The starting design is an 82-residue helical minibinder that lays its third and fourth helices across the β-strands of its target, the ribosome-associated translation inhibitor RaiA from Emticicia.

Target sequence: MNINIQTPQFTASERLTNFVRDKINQLTAHQSNIIGVKVVLRTGAKHDLSNQWCEIIVTLPAENKFIKKHSLSFEESIVRAIASMERKLKRKQVHFFDTYKI

Starting binder: SLAAEILAAGTYTEEQKEVIRWLGRVFDEAIERLRKDLSSETDTEVYNTLKAAEQIAIDAGLQGVYDKLMIQYDAAQDELDN

The predicted pose of the binder on its target:
């Protein structure tokens, strides 16, 4: 499984990078069909205090899934994005199962 | 629409107004696609379009507008995932 973490506007600390990797590992622990995960951390508009954005792209065999969340901190936005992606993958997992049961 | 509300509530150059109208259409189509079709090809196309739109909005000084529209998209996505 390929993991790609991008911070286009800053250099992420090792602590932040490890936090992202730990959360990706939680996301993928029960999802054997994930080919790759890309996470992008970006600061939004300066007038918005909740401008720390986390974008997650999950690559699956036939599709990509996309989530983007924001918060006051990157850590919180990462947690929110991972939780949302977990819910999205659970919904699609049920759909995949129905498709394959023929 | 949220784009129309943003236009009505603010003061923008004519060039910025064109970008805001276009962003509104991009996000309306993205939300419509999200609600009608969950195929992998749709998600990939939406992602690429929203990434390009983000850069265009930033270059036009409209990152705040993009972020508002993105919050609306995120809310629509949460409805479907729950």
């Amino acid at each position: 499984m390929n993991i790609n973490i991008q911070t286009p506007q800053f250099t992420a600390s090792e602590r932040l990078t490890n936090f992202v990797r730990d959360k990706i590992n939680q996301l993928t622990a029960h999802q054997s069909n994930i080919i790759g995960v890309k996470v992008v951390l970006r600061t939004g508009a300066k007038h918005d205090l909740s401008n720390q954005w986390c974008e997650i792209i999950v690559t699956l065999p036939a599709e990509n899934k996309f989530i983007k969340k924001h918060s006051l901190s990157f850590e919180e936005s990462i947690v929110r994005a991972i939780a949302s992606m977990e819910r999205k993958l659970k919904r699609k997992q049920v759909h995949f199962f129905d498709t394959y049961k023929i | 629409s949220l784009a129309a509300e943003i236009l009505a509530a603010g003061t923008y150059t004519e060039e910025q107004k064109e970008v805001i109208r276009w962003l509104g259409r991009v996000f309306d189509e993205a939300i419509e696609r999200l609600r009608k079709d969950l195929s992998s090809e749709t998600d990939t196309e939406v992602y690429n379009t929203l990434k390009a739109a983000e850069q265009i909005a930033i270059d036009a000084g409209l990152q705040g507008v993009y972020d508002k529209l993105m919050i609306q998209y995120d809310a629509a996505q949460d409805e479907l995932d729950n």

Nonpolar binder side chains cover the target's Trp53 and Phe66, with salt bridges and hydrogen bonds around them. Residues below belong to the binder unless identified as the target's. However plausible they look, all structures and binding effects here are computed, not measured.

## Tyr47His and Met70Arg

Tyr47, on helix 3, hydrogen-bonds to target Glu55 and touches target Ile57 and Phe66. Met70, on helix 4, lies against target Trp53, Phe66 and Lys68. Is Tyr47His with Met70Arg bad news for binding?

Yes, the prediction is far worse, and the starting design stays. No reliable pose emerges. Arginine may be unwelcome between aromatic rings and a lysine, though either mutation could contribute.

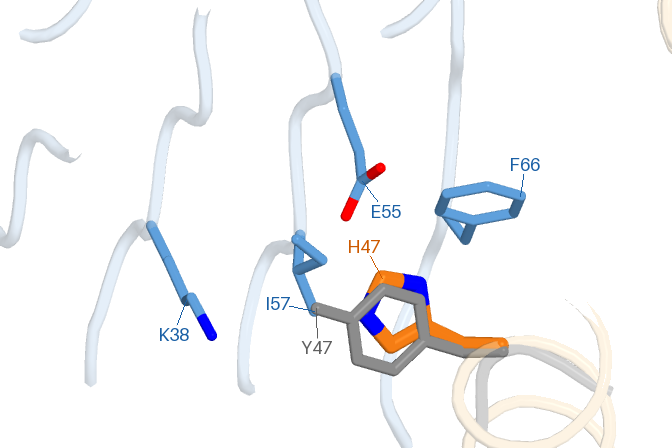
Tyr47His is overlaid on the earlier pose near target Lys38, Glu55, Ile57 and Phe66, with the old side chain gray, the new one orange and target residues blue. Only one of the repeated predictions is pictured each time, with dashes for its possible hydrogen bonds; the text goes by what most predictions agree on, which may be fewer bonds.

## Asp43Glu and Met70Phe

Asp43, on helix 3, touches target Asn64, while Met70 covers the aromatic patch. Is Asp43Glu with Met70Phe an improvement?

Yes, predicted binding improves, and both mutations carry forward. The pose shifts: Glu43 forms salt bridges with target Lys65, Lys88 and Arg91, and Phe70 rests against target Trp53 and Lys68. The acid's longer reach and the ring's broad face may both help.

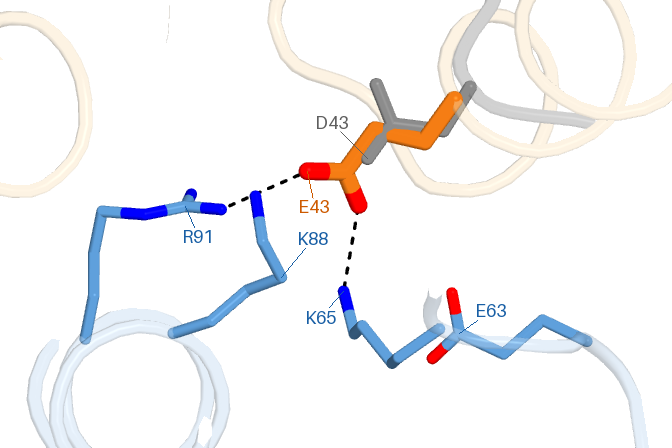
Asp43Glu is shown near target Glu63, Lys65, Lys88 and Arg91, with the old binder overlaid on the new pose.

## Tyr66Ile and Ile71Val

On helix 4, Tyr66 grazes target Lys68, and Ile71 nestles against target Trp53 and His70. Suppose you were ordering Tyr66Ile with Ile71Val: should you expect better or worse binding than from the best design so far?

Worse; predicted binding drops. Ile66 makes no lasting contact, Val71 keeps the same neighbours, and Glu54 loses its salt bridge to target Arg42. The smaller side chains probably fill the interface less well.

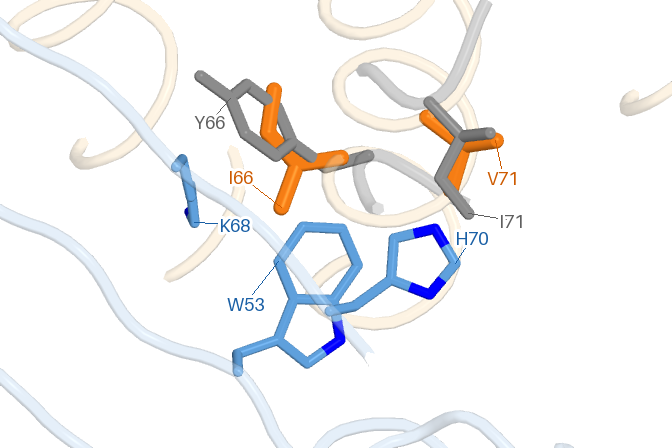
Ile71Val and Tyr66Ile appear with target Trp53, Lys68 and His70.

## Phe70Leu and Asp74Gln

Phe70 meets target Trp53 and Lys68, and Asp74, a turn further along, pairs with target Lys69. Does Phe70Leu with Asp74Gln spell trouble?

Yes, this candidate is predicted to be far worse and has no dependable pose. Giving up an aromatic face and a negative charge together may undo the grip of helix 4.

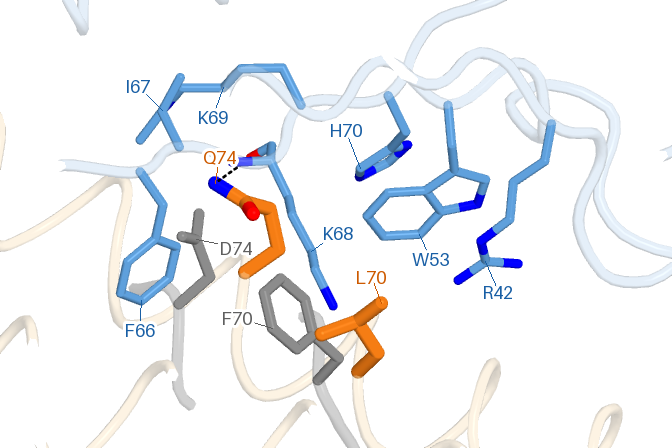
Asp74Gln and Phe70Leu are shown among target residues including Trp53, Phe66, Lys68 and Lys69.

## Ser40Asp and Tyr47Phe

On helix 3, Ser40 hydrogen-bonds to target Glu63, and Tyr47 now leans on target Phe66. Does Ser40Asp with Tyr47Phe improve on the best design so far?

No, it is a predicted step backward. Phe47 keeps the ring contact. Asp40 gains salt bridges to target Lys65 and Arg91 but sits near the negative target Glu63, and Leu38 loses touch with target Arg91. Repulsion may outweigh the new pairings.

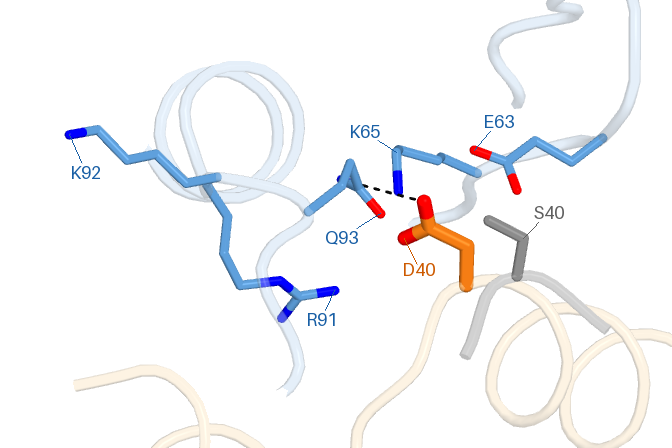
Ser40Asp appears with target Glu63, Lys65, Arg91, Lys92 and Gln93.

## Glu54Gly and Gln77Ile

Glu54, on helix 3, bridges to target Arg42 and Lys68, while Gln77, on helix 4, hydrogen-bonds to target Lys88. Would Glu54Gly with Gln77Ile bind better or worse?

Far worse, by prediction, with no trustworthy pose. Neither replacement can make the old polar contacts, and glycine may also loosen its helix.

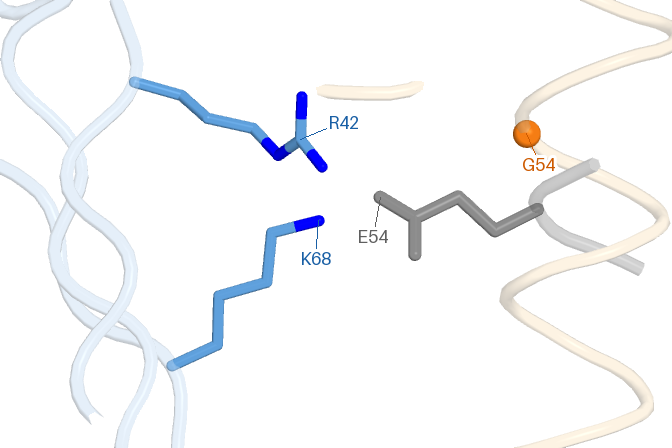
Glu54Gly is shown beside target Arg42 and Lys68.

## Lys51Gly and Asp78Tyr

Lys51, on helix 3, pairs with target Glu55. Asp78, on helix 4, bridges to target Lys69 and Arg87 and hydrogen-bonds to target Ser84. Is Lys51Gly with Asp78Tyr bad news?

Yes, modelled binding weakens. In a shifted pose, Gly51 has no stable partner, while Tyr78 lies along target Arg87 and hydrogen-bonds to it. That apparently fails to repay the lost salt bridges.

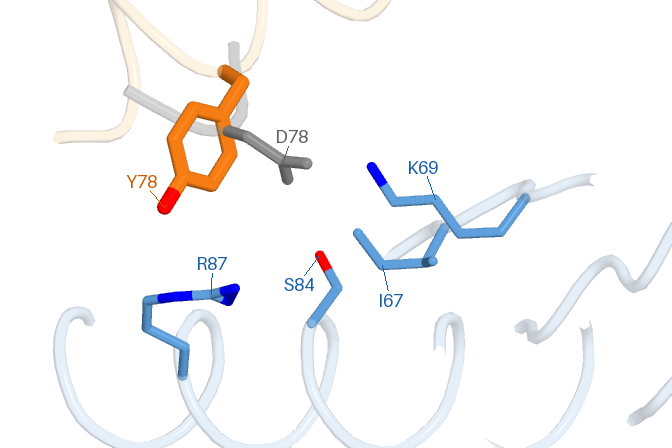
Asp78Tyr appears with target Ile67, Lys69, Ser84 and Arg87.

## Arg35Glu and Tyr47His

Arg35, on helix 2, makes no lasting target contact, and Tyr47 rests on target Phe66. Is Arg35Glu with Tyr47His a step forward?

Yes, it is a predicted improvement, and both mutations stay. His47 still meets target Phe66, Glu35 has no steady partner, and Asp67 comes near the like-charged target Asp48, so the contacts do not explain the gain. A more negative binder may suit this lysine- and arginine-rich site. The result also makes Arg70 the likelier culprit in the first candidate.

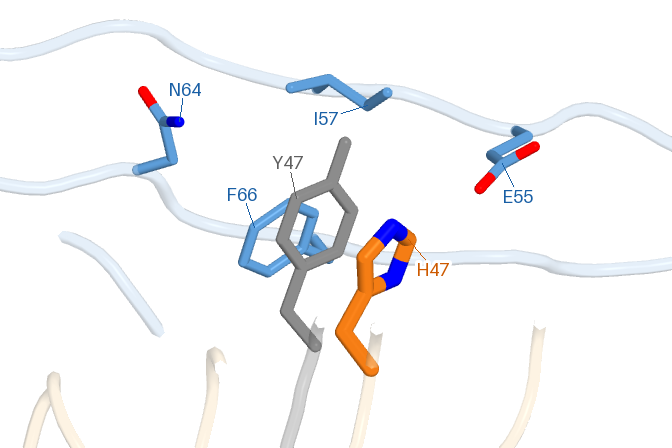
Tyr47His is shown with target Glu55, Ile57, Asn64 and Phe66.

## Gln63Thr and Ile71Val

Gln63, on helix 4, brushes target Thr43, Gly44 and Ala45, while Ile71 sits against target Trp53 and His70. Should Gln63Thr with Ile71Val bind better or worse than the best design so far?

Worse; computed binding falls. Thr63 loses those light contacts, and Val71 retains its neighbours. Both candidates with valine here have fallen back, suggesting that isoleucine's extra carbon matters, although neither tests it alone.

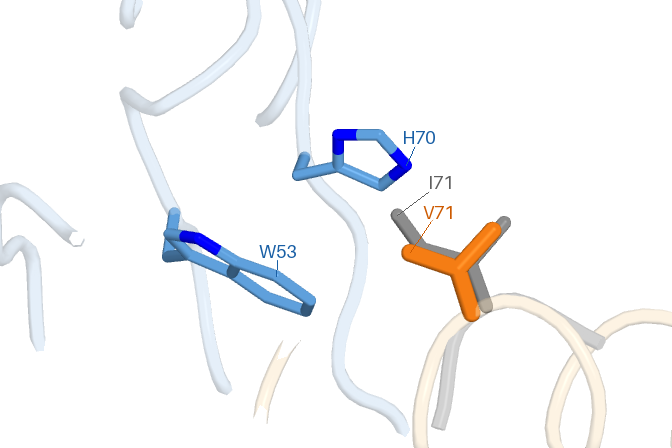
Ile71Val appears beside target Trp53 and His70.

## Leu38Trp and His47Leu

Leu38, in a loop, touches target Arg91, and His47 touches target Phe66. Would Leu38Trp with His47Leu hurt binding?

Yes, the predicted loss is large. Trp38 still meets target Arg91, and Leu47 reaches target Lys65 and Phe66. Elsewhere, Glu54 comes near the negative target Glu55, and Asp81 loses its salt bridge to target Lys88. The more hydrophobic pair may disturb the surrounding charge pairing, though Asp67 gains a bridge to target Lys68.

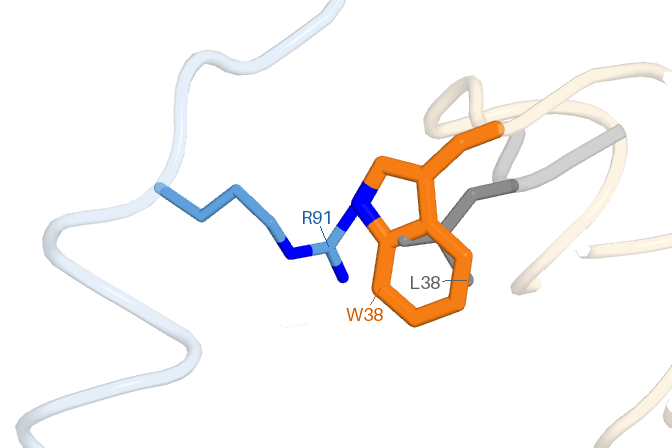
Leu38Trp is shown beside target Arg91.

## Asp67Lys and Asp74Thr

Asp67, on helix 4, touches target Trp53 and lies near the like-charged target Asp48. Asp74 pairs with target Lys69. Is Asp67Lys with Asp74Thr an improvement?

No, it is a long step backward in the prediction, with no reliable pose. Lysine might seem a good partner for target Asp48, but target Arg42 is also nearby. Removing acids and adding a positive charge probably suits this basic surface poorly.

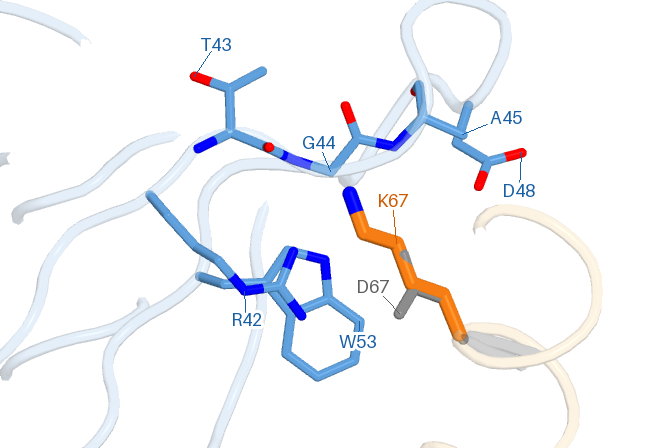
Asp67Lys is overlaid on the earlier pose near target residues including Arg42, Asp48 and Trp53.

## Phe70Met and Leu80Ile

Phe70 lies against target Trp53 and Lys68, while Leu80, near the end of helix 4, has no steady partner. If you ordered Phe70Met with Leu80Ile, would you expect better or worse binding?

Much worse, according to the prediction. Met70 keeps the same neighbours and Ile80 skims target Arg91, but Leu38 and Glu43 lose their hold on that arginine. Flexible methionine may be a poorer match than a flat ring, which would fit the earlier gain with Phe70.

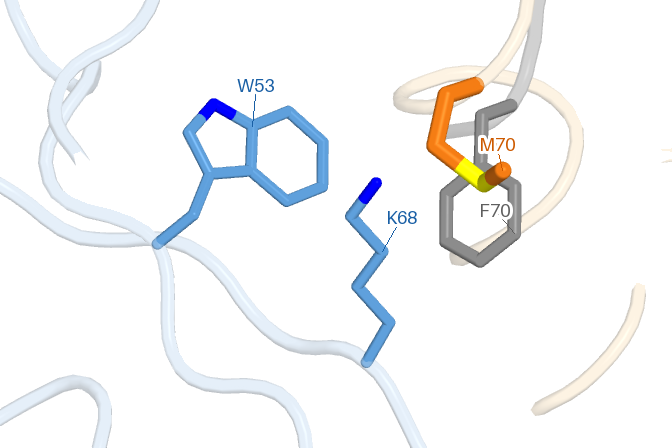
Phe70Met appears with target Trp53 and Lys68.

## Trp22Glu and Asp81Thr

Trp22, on helix 2, has no stable target contact. Asp81, at the tip of helix 4, forms salt bridges with target Lys88 and Arg91. Is Trp22Glu with Asp81Thr bad news?

No, it is good news for predicted binding, and both mutations carry forward. Thr81 fits against target Arg91 and hydrogen-bonds to it through backbone and side chain. This close fit may be worth more than exposed salt bridges. Glu22 makes no lasting contact but preserves the net charge, and it may share the credit.

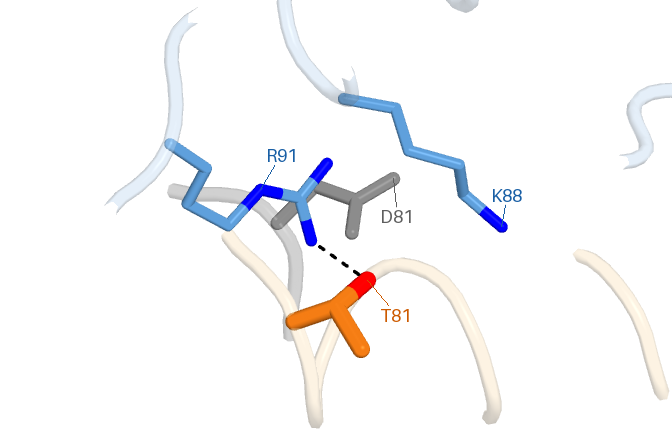
Asp81Thr is shown with target Lys88 and Arg91.

## Glu43Ser and Glu54Gln

Glu43 now pairs with target Lys65, and Glu54 with target Arg42 and Lys68. Does Glu43Ser with Glu54Gln improve on the best design so far?

No, predicted binding falls sharply, and no dependable pose is found. Glutamine keeps roughly glutamate's shape without its charge, and serine keeps neither, so helix 3 probably relies on at least one of these acids.

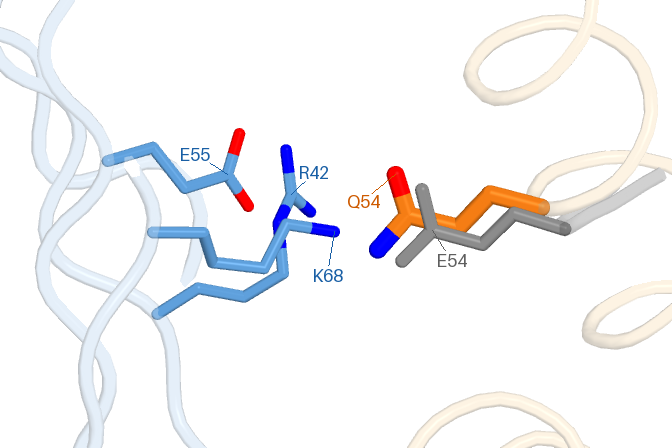
Glu54Gln appears with target Arg42, Glu55 and Lys68.

## Tyr66Asn and Thr81Ala

Tyr66 lightly touches target Lys68, and Thr81 hydrogen-bonds to target Arg91. Would Tyr66Asn with Thr81Ala bind better or worse?

Far worse, as modelled. Asn66 still grazes target Lys68, but Ala81 only brushes target Arg91, and the pose shifts, bringing Glu54 near target Glu55. The lost hydrogen bonds are a plausible cause, though asparagine may also weaken helix 4.

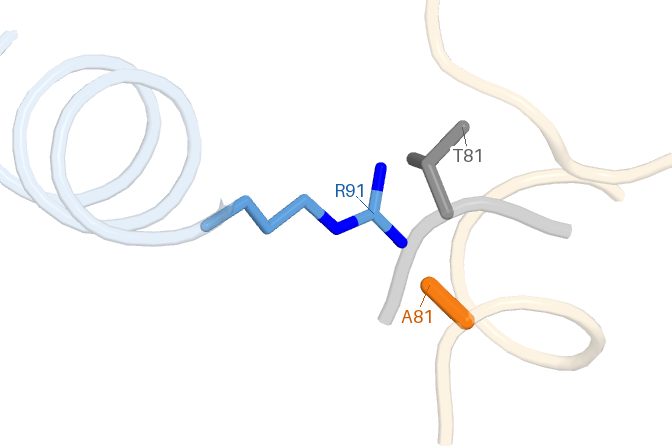
Thr81Ala is shown beside target Arg91.

## Tyr66Phe and Ile71Asn

Tyr66 just reaches target Lys68, while Ile71 covers target Trp53 and His70. Does Tyr66Phe with Ile71Asn harm binding?

Yes, the predicted harm is large. Phe66 behaves much as tyrosine does. Asn71 hydrogen-bonds to target His70 but no longer touches target Trp53, and a new polar bond seems a poor substitute for that nonpolar cover.

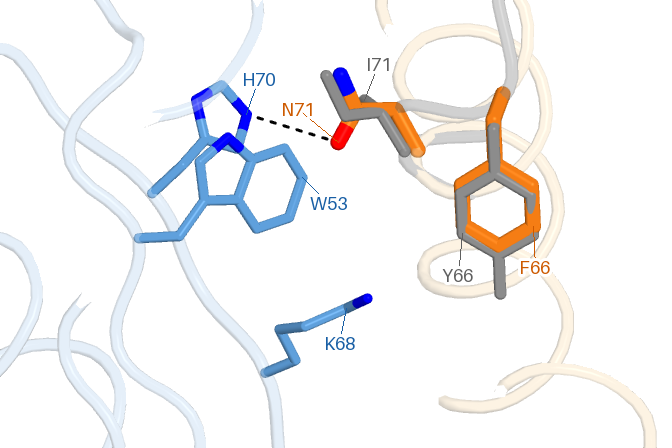
Ile71Asn and Tyr66Phe appear with target Trp53, Lys68 and His70.

## His47Tyr and Phe70Tyr

His47 rests on target Phe66, and Phe70 on target Trp53 and Lys68. Is His47Tyr with Phe70Tyr an improvement?

No, it is a predicted step backward. Both rings keep their partners, and Tyr47 even adds a hydrogen bond to target Glu55, so the contacts do not explain the decline. Partly burying the hydroxyl groups may carry a cost.

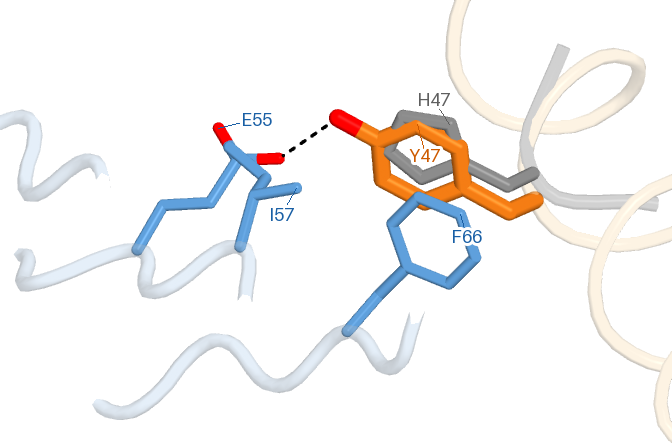
His47Tyr is shown with target Glu55, Ile57 and Phe66.

## His47Tyr and Thr81Glu

His47 meets target Phe66, while Thr81 holds target Arg91. Should you expect better or worse binding from His47Tyr with Thr81Glu?

Worse; computed binding drops steeply. Tyr47 again hydrogen-bonds to target Glu55, and Glu81 leaves target Arg91 for a salt bridge with target Lys88. Losing threonine's fit probably matters, though Tyr47 may contribute too.

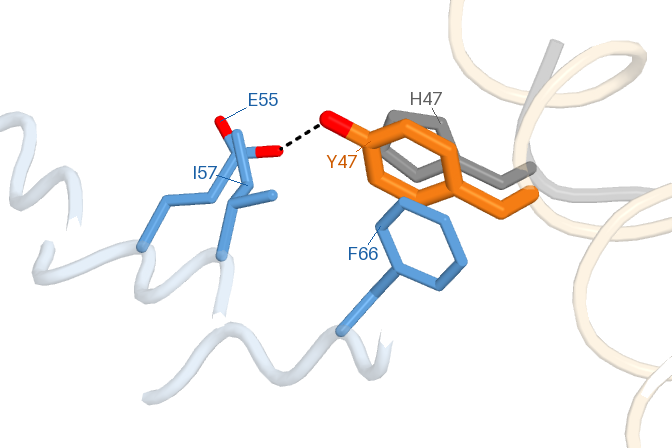
His47Tyr appears in this candidate beside target Glu55, Ile57 and Phe66.

## Thr44Gly and Phe70Ser

Thr44, on helix 3, grazes target Phe66, and Phe70 lies against target Trp53 and Lys68. Is Thr44Gly with Phe70Ser bad news?

Yes, predicted binding is far weaker. Gly44 keeps a glancing contact. Ser70 hydrogen-bonds to target Lys68 but loses target Trp53, and the salt bridges from Glu54 to target Lys68 and from Asp74 to target Lys69 disappear. Removing the ring probably leaves a central gap, and glycine may destabilize helix 3.

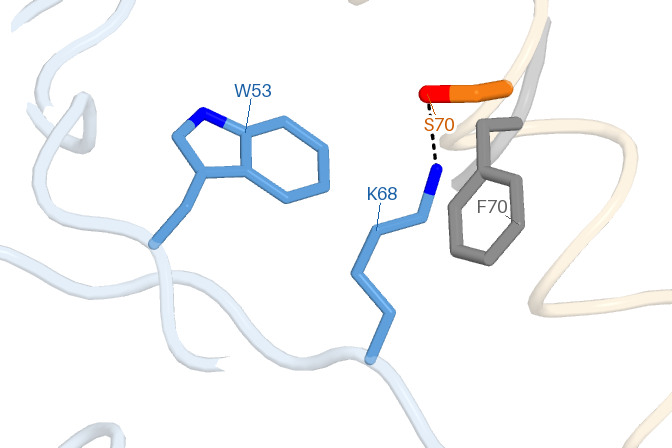
Phe70Ser is shown with target Trp53 and Lys68.

## The resulting design

The best design overall carries Trp22Glu, Arg35Glu, Asp43Glu, Tyr47His, Met70Phe and Asp81Thr. It is predicted to bind far better than the start, with a confidently modelled interface.

Final binder: SLAAEILAAGTYTEEQKEVIRELGRVFDEAIERLEKDLSSETETEVHNTLKAAEQIAIDAGLQGVYDKLFIQYDAAQDELTN

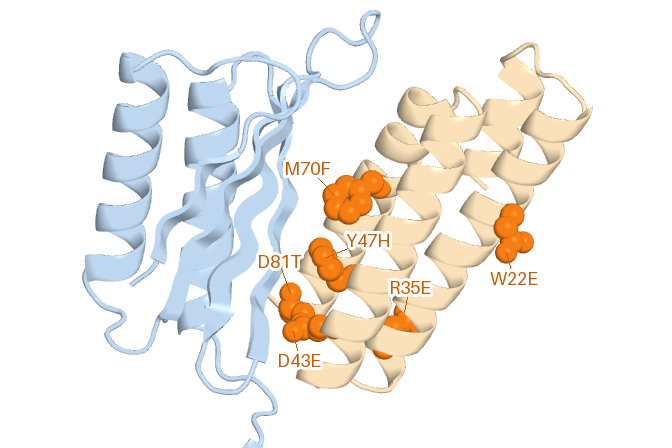
The final complex has the target in pale blue and the binder in pale orange, with side chains that differ from the start as orange spheres.

What does this target want from a binder? Because the mutations come in pairs, each single-position preference is an inference. The predictions favor a nonpolar centre, with phenylalanine at 70 and isoleucine at 71 covering target Trp53, and histidine at 47 against target Phe66.

Around that centre they favor complementary charges: Glu43 for target Lys65, Glu54 for target Arg42 and Lys68, Asp67 for target Arg42, Asp74 and Asp78 for target Lys69, and Lys51 for target Glu55. At the edges they favor small hydroxyl-bearing residues, with Ser40 beside target Glu63 and Thr81 hydrogen-bonding to target Arg91.

The predictions disfavor smaller or polar side chains at 70 and 71, neutralizing the acids around the centre, placing an acid beside target Glu63, and putting glycine in helix 3. They also discourage trading a close fit against target Trp53 for a new hydrogen bond.